User: What surface does the minibinder cover on this cupin from the Bacteroidota/Chlorobiota group?

Target: MKNNLFERPQDLNDKFEHFLTLFPDNIESENYNDSDENKSGIQIERIISAGHITPEGRWLEQEKNEWVILIKGNADILFFDESKFLLNAGDHLFIPAGVKHRVTKTSSDPECIWLAVHFKS

Starting binder: HSSSSSSASSLSLEELQEEFQEEFQELPEEFGEKLKEAQANGESDEVINDLVEEFIEELMELMEKFREKLNQ

The two are predicted to dock like this:
Amino acid sequence: MKNNLFERPQDLNDKFEHFLTLFPDNIESENYNDSDENKSGIQIERIISAGHITPEGRWLEQEKNEWVILIKGNADILFFDESKFLLNAGDHLFIPAGVKHRVTKTSSDPECIWLAVHFKS
Amino acid sequence: HSSSSSSASSLSLEELQEEFQEEFQELPEEFGEKLKEAQANGESDEVINDLVEEFIEELMELMEKFREKLNQ
Repeated sequence: MKNNLFERPQDLNDKFEHFLTLFPDNIESENYNDSDENKSGIQIERIISAGHITPEGRWLEQEKNEWVILIKGNADILFFDESKFLLNAGDHLFIPAGVKHRVTKTSSDPECIWLAVHFKS
Repeated sequence: HSSSSSSASSLSLEELQEEFQEEFQELPEEFGEKLKEAQANGESDEVINDLVEEFIEELMELMEKFREKLNQ
């Protein structure tokens, strides 16, 4: 593959979050199907974050299921039911579609590198 | 037993999703161990990229198999 998980854009300075698509949906039904939810296969992206958090009072909620693994750094994720997960490199978490959550910490030294897999139920 | 064995049985979508999650749990654990060992050995970024690429390929193969079952 031509992509490098550790290659970061040079213009990222402060608290930030950066997304790189490693694998788009592998379904390209340019066919007719208007209910081509089949295009909603797996999408895989690499995320770099350093110090970025979901602001207090805000909650993330996604249409797709997400499975995420932390490759580097450490981070905290808080679910709306007050469950809190402290992640280190190698730790992973399943975030079901529609479940409210917040990123409450991402390390800056080292920066966090995540691999995220998105898929529909 | 009252049910006939449907050897080419179509698993329900729910059952296939459970199989996917079970396999998915084992893949991350194995990947995490390889990643940790590569980092401990001071392996290059290229080696780590190859581990991730292999992991992605395995996941995509599982997803392709899952889709084929749905279509057949």

Reply: The site is a face of beta strands and neighbouring loops, with aliphatic, aromatic and polar side chains. All structures and outcomes here come from a prediction model, so real binding may differ.

User: What does mutating the binder with D45E/M60L do?

Reply: Both sit in helix 2, with no dependable contacts because the model cannot place the starting binder. This variant comes out ahead and becomes the best design so far. E45 lies against target F6 and forms a salt bridge with K72, while L60 meets target F23. Longer reach or better hydrophobic fit could each be responsible.

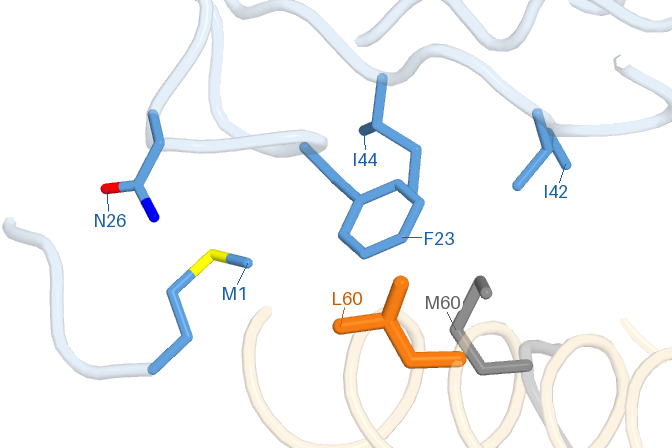
M60L near target F23, I42 and I44, with the old side chain gray, the new one orange and target residues blue. In every panel, a dashed line is a polar contact in that particular model; only those that persist from model to model count as bonds in the text.

User: And Q17Y, in helix 1?

Reply: Q17 grazes target S121. With tyrosine, the design is less likely to bind, by the model, and has no reliable placement. The ring may be too bulky here, though so faint a contact explains little.

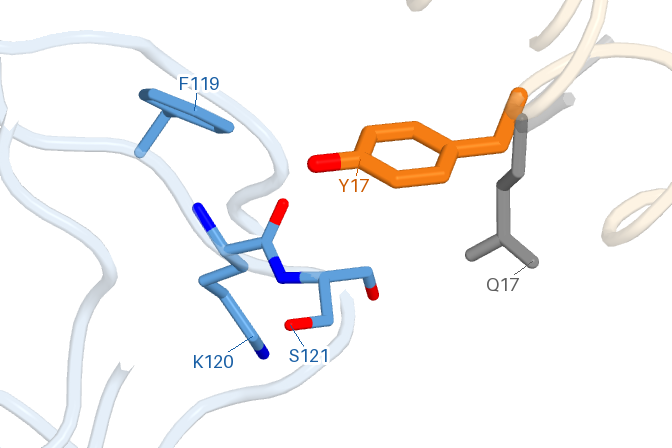
Q17Y laid onto the earlier design's pose, beside target F119, K120 and S121.

User: What about F24L/K36H?

Reply: F24 rests on target W67, V117 and F119, and K36 touches target G90 and pairs with the charge of D91. The variant falls behind in the prediction, its position now uncertain. Losing either the aromatic packing or the salt bridge could account for that.

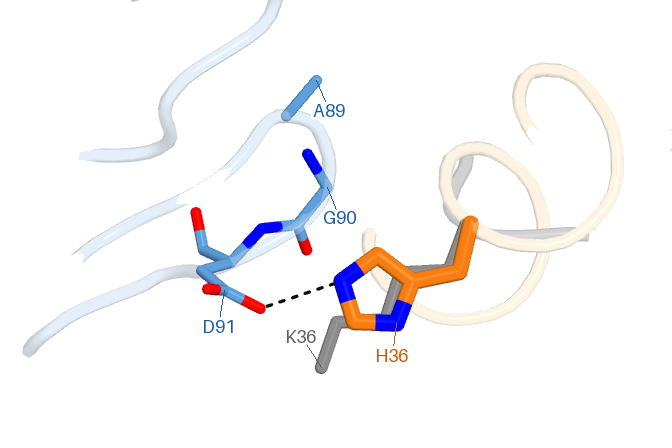
K36H with target A89, G90 and D91.

User: How does L35V fare?

Reply: L35, in helix 1, contacts target I69, I71 and G90. Valine comes out behind, and the model cannot settle on a pose. It is probably too short for this hydrophobic patch, and also suits helices less well.

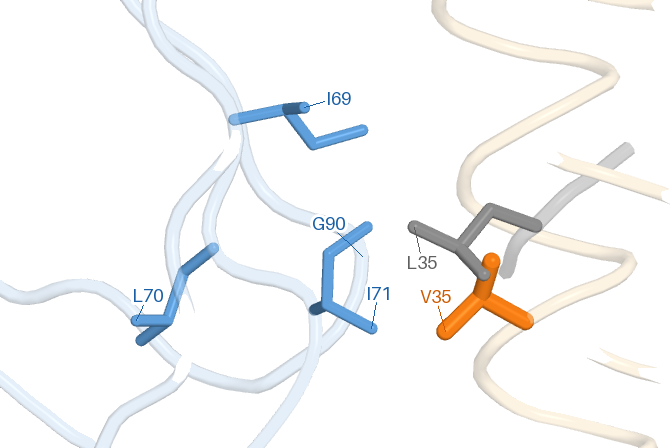
L35V with target I69, L70, I71 and G90.

User: What happens with E53Q?

Reply: E53, in helix 2, just brushes target N3. The prediction is about level, so glutamate stays. Q53 has no lasting contact, and the pose shifts: binder P28 and K36 reach target H92 and A89, while binder L35 leaves I69 and G90. The charge seems dispensable.

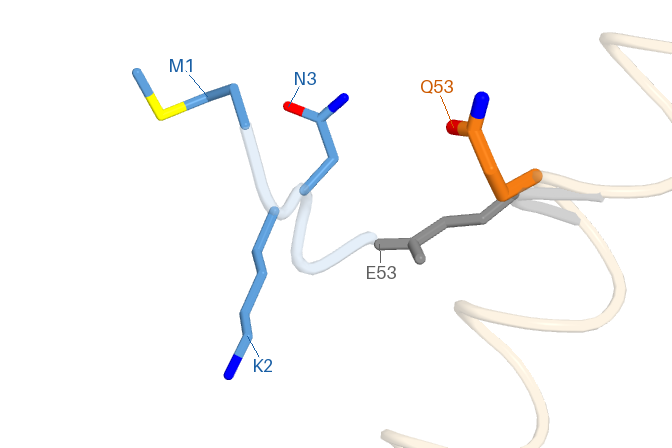
E53Q near target M1, K2 and N3.

User: And G32S?

Reply: G32, in helix 1, lies lightly against target I69, G90 and H92. Serine makes the design more likely to bind, by the model, and is kept. It hydrogen-bonds to the backbone of target G90, suggesting that a small hydroxyl group fits this close approach.

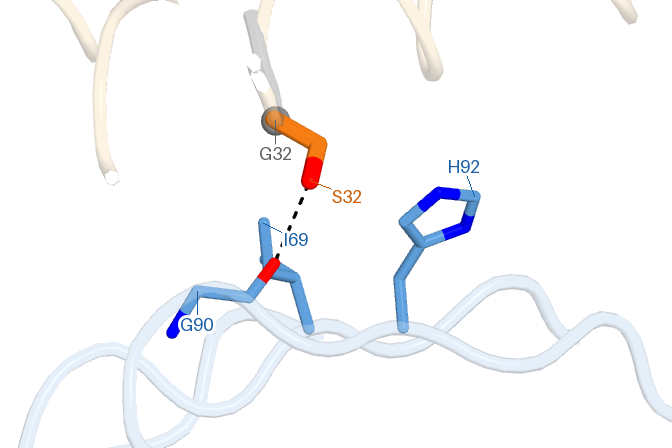
G32S with target I69, G90 and H92.

User: What does M63H/R67L do in helix 2?

Reply: M63 sits against target I42 and F119, and R67 hydrogen-bonds to the backbone of target S40. The pair comes out ahead, giving a new best design so far. H63 nestles against target G41 and I42, L67 has no consistent partner, and binder F24 picks up target V117. Histidine may suit the loop's edge, but neither mutation can be credited alone.

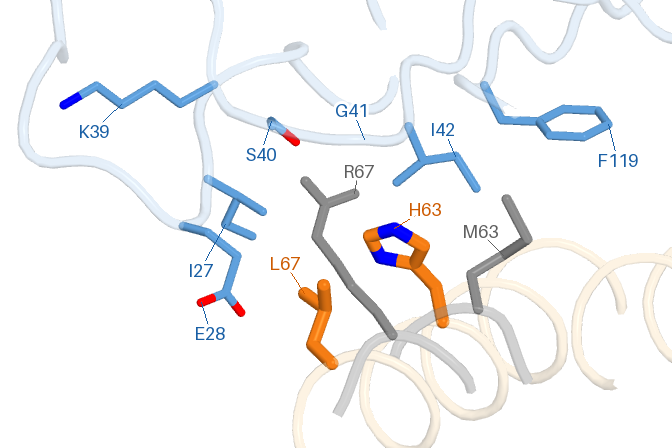
M63H/R67L with target S40, G41, I42 and F119.

User: What about L35S?

Reply: At this point L35 leans on target I69 and I71. The model rates the variant far less likely to bind. S35 holds no contact, presumably being too small and polar to cover the isoleucines.

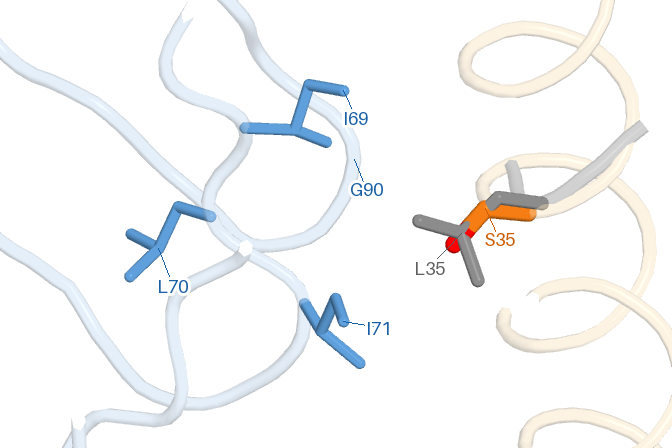
L35S with target I69, L70, I71 and G90.

User: How about Q17L/V52F?

Reply: Q17 skims target S121, while V52, in helix 2, fits against target L5 and L115. This variant lands far behind in the prediction. L17 loses touch, and F52 adds target N3 and L22. Binder F24 gains target I42, but it and binder F31 leave W67, and binder L59 leaves V117. The larger ring may pry the helices out of place, though Q17L could contribute too.

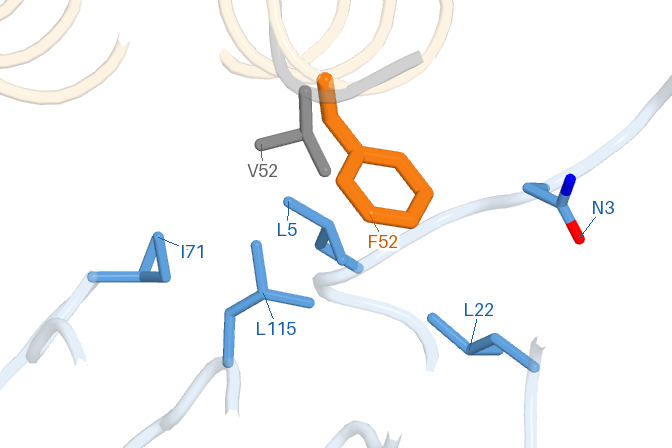
V52F with target N3, L5, L22, I71 and L115.

User: And S32D?

Reply: S32 bonds to the target's G90 backbone and touches H92. Aspartate leaves the design much less likely to bind, by the model, with no trustworthy pose. A carboxylate cannot donate a hydrogen bond as serine can, and nearby target D91 may repel it.

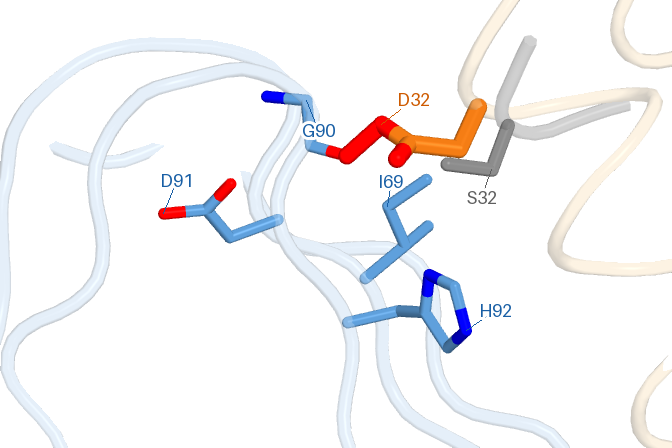
S32D with target I69, G90, D91 and H92.

User: What does E29H change?

Reply: E29, in helix 1, hydrogen-bonds to target H92. The predicted outcome hardly moves, and the mutation is not kept. H29 only grazes H92, so that bond appears to matter little.

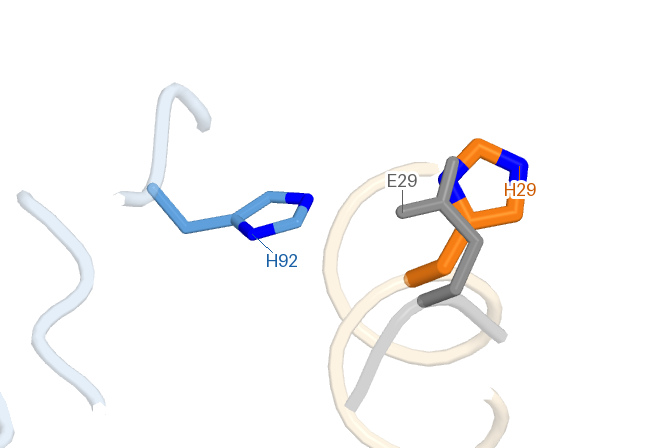
E29H beside target H92.

User: And E29S/E53T?

Reply: E29 has that same bond, and E53 now brushes target M1 and K2. The variant ties with the best design so far, which stands. S29 makes faint contact with H92 and T53 has no regular partner, suggesting that both positions are peripheral.

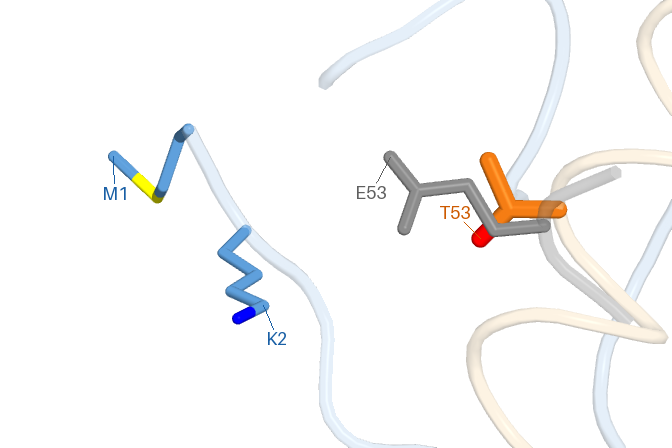
E53T near target M1 and K2.

User: What about P28G?

Reply: P28, in helix 1, presses on target W67. Glycine comes out far ahead in the prediction and is carried forward. G28 scarcely reaches W67, while binder Q21 gains target F119 and binder K36 gains D91. Binder F31 loses W67, and binder S32 loses H92. Removing the rigid proline may let the helix settle better, although the contacts alone do not explain so large a gain.

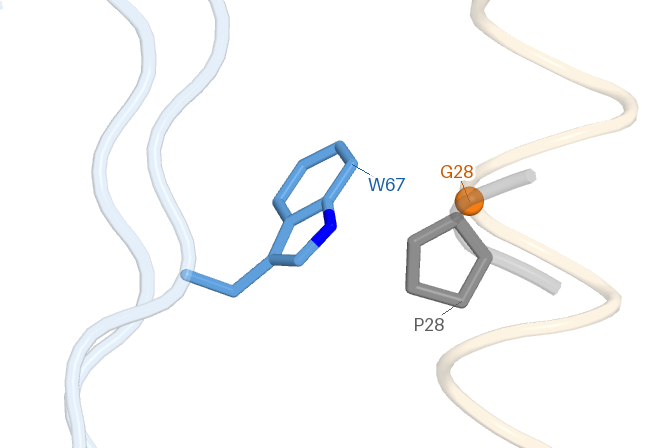
P28G beside target W67.

User: How does F31L/L67F do?

Reply: F31, in helix 1, covers target I69 and I71, and L67 lightly meets target S40. The design is about as likely to bind as before, by the model, so neither is adopted. L31 retains only I69, while F67 spreads over target N38, K39 and S40. Binder D50 gains a salt bridge to target K2, and binder L35 loses I71. Gains and losses may cancel.

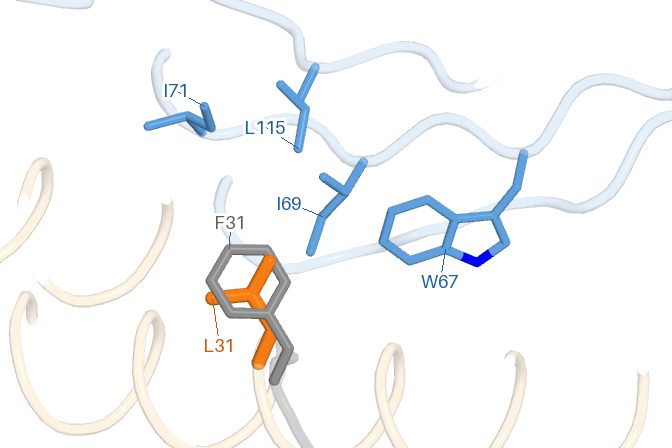
F31L with target W67, I69, I71 and L115.

User: And L35F?

Reply: L35 currently contacts target I69, I71 and G90. Phenylalanine draws level in the prediction, and leucine stays. F35 trades target I69 for A89, while binder K36 slips off D91 and binder Q39 loses its bond to the I71 backbone. The patch apparently accepts a larger hydrophobic group without rewarding it.

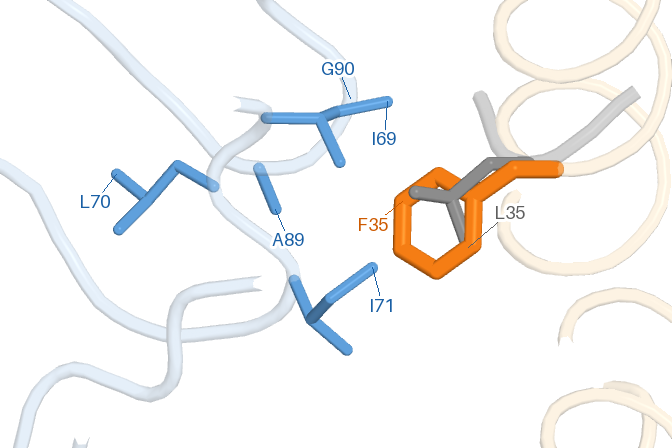
L35F with target I69, L70, I71, A89 and G90.

User: What about E53S/L67I?

Reply: E53 has no persistent contact in this design, and L67 grazes target S40. The model sees little difference, so both are left as they were. S53 brushes target M1, K2 and N3, and I67 brushes N38 and S40, contacts probably too light to matter.

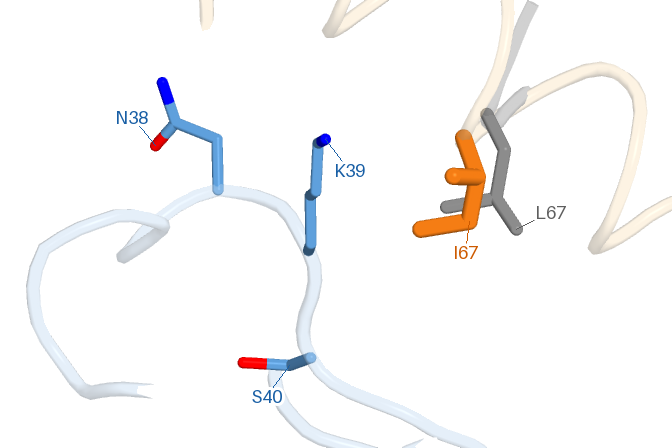
L67I near target N38, K39 and S40.

User: And F20Y?

Reply: F20, in helix 1, lies against target F119. The variant is neither ahead nor behind in the prediction and is not kept. Y20 holds F119 and adds target S121. Binder Q21 swaps F119 for a hydrogen bond to S121, and binder L60 and F66 gain target I42 and S121, respectively. The retained ring seems to matter more than these additions.

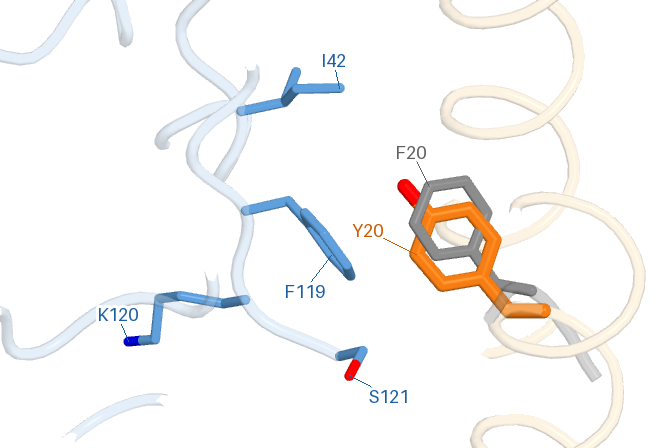
F20Y with target I42, F119, K120 and S121.

User: Which design is best overall?

Reply: The one carrying P28G/G32S/D45E/M60L/M63H/R67L. By the model, it is far more likely to bind than the start, and its interface is confidently placed.

Its sequence: HSSSSSSASSLSLEELQEEFQEEFQELGEEFSEKLKEAQANGESEEVINDLVEEFIEELLELHEKFLEKLNQ

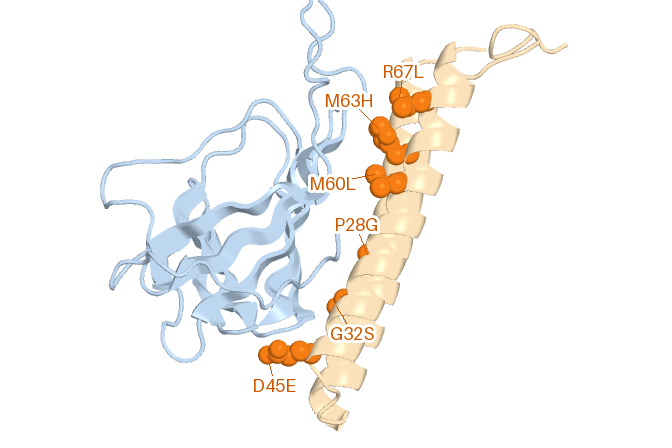
The whole final complex, with the target pale blue, the binder pale orange and side chains that differ from the start as orange spheres.

User: What does this target want from a binder?

Reply: The predictions favor two helices covering its hydrophobic strand face. In helix 1, aromatic F20 and F24 meet the target's W67, V117 and F119 patch, while F31 and L35 cover target I69 and I71. Binder position 35 needs a sizeable hydrophobic side chain, leucine or phenylalanine. In helix 2, V52, F55, I56, L59 and L60 extend the nonpolar cover across target L5, L115, W67, V117, I42, I44 and F23, though none was mutated alone.

Around that core, the predictions favor glycine over proline at binder position 28, and serine at 32 to bond with the target's G90 backbone. Binder K36 pairs with target D91, and binder Q17, Q39, N49 and H63 bond to the target backbone. Binder positions 29 and 53 tolerate the polar replacements tried, and 67 accepts several hydrophobic ones.

In the binder, the predictions argue against valine or serine at 35, aspartate at 32 and tyrosine at 17. They also disfavor F24L/K36H and Q17L/V52F, without showing which half of each pair is at fault.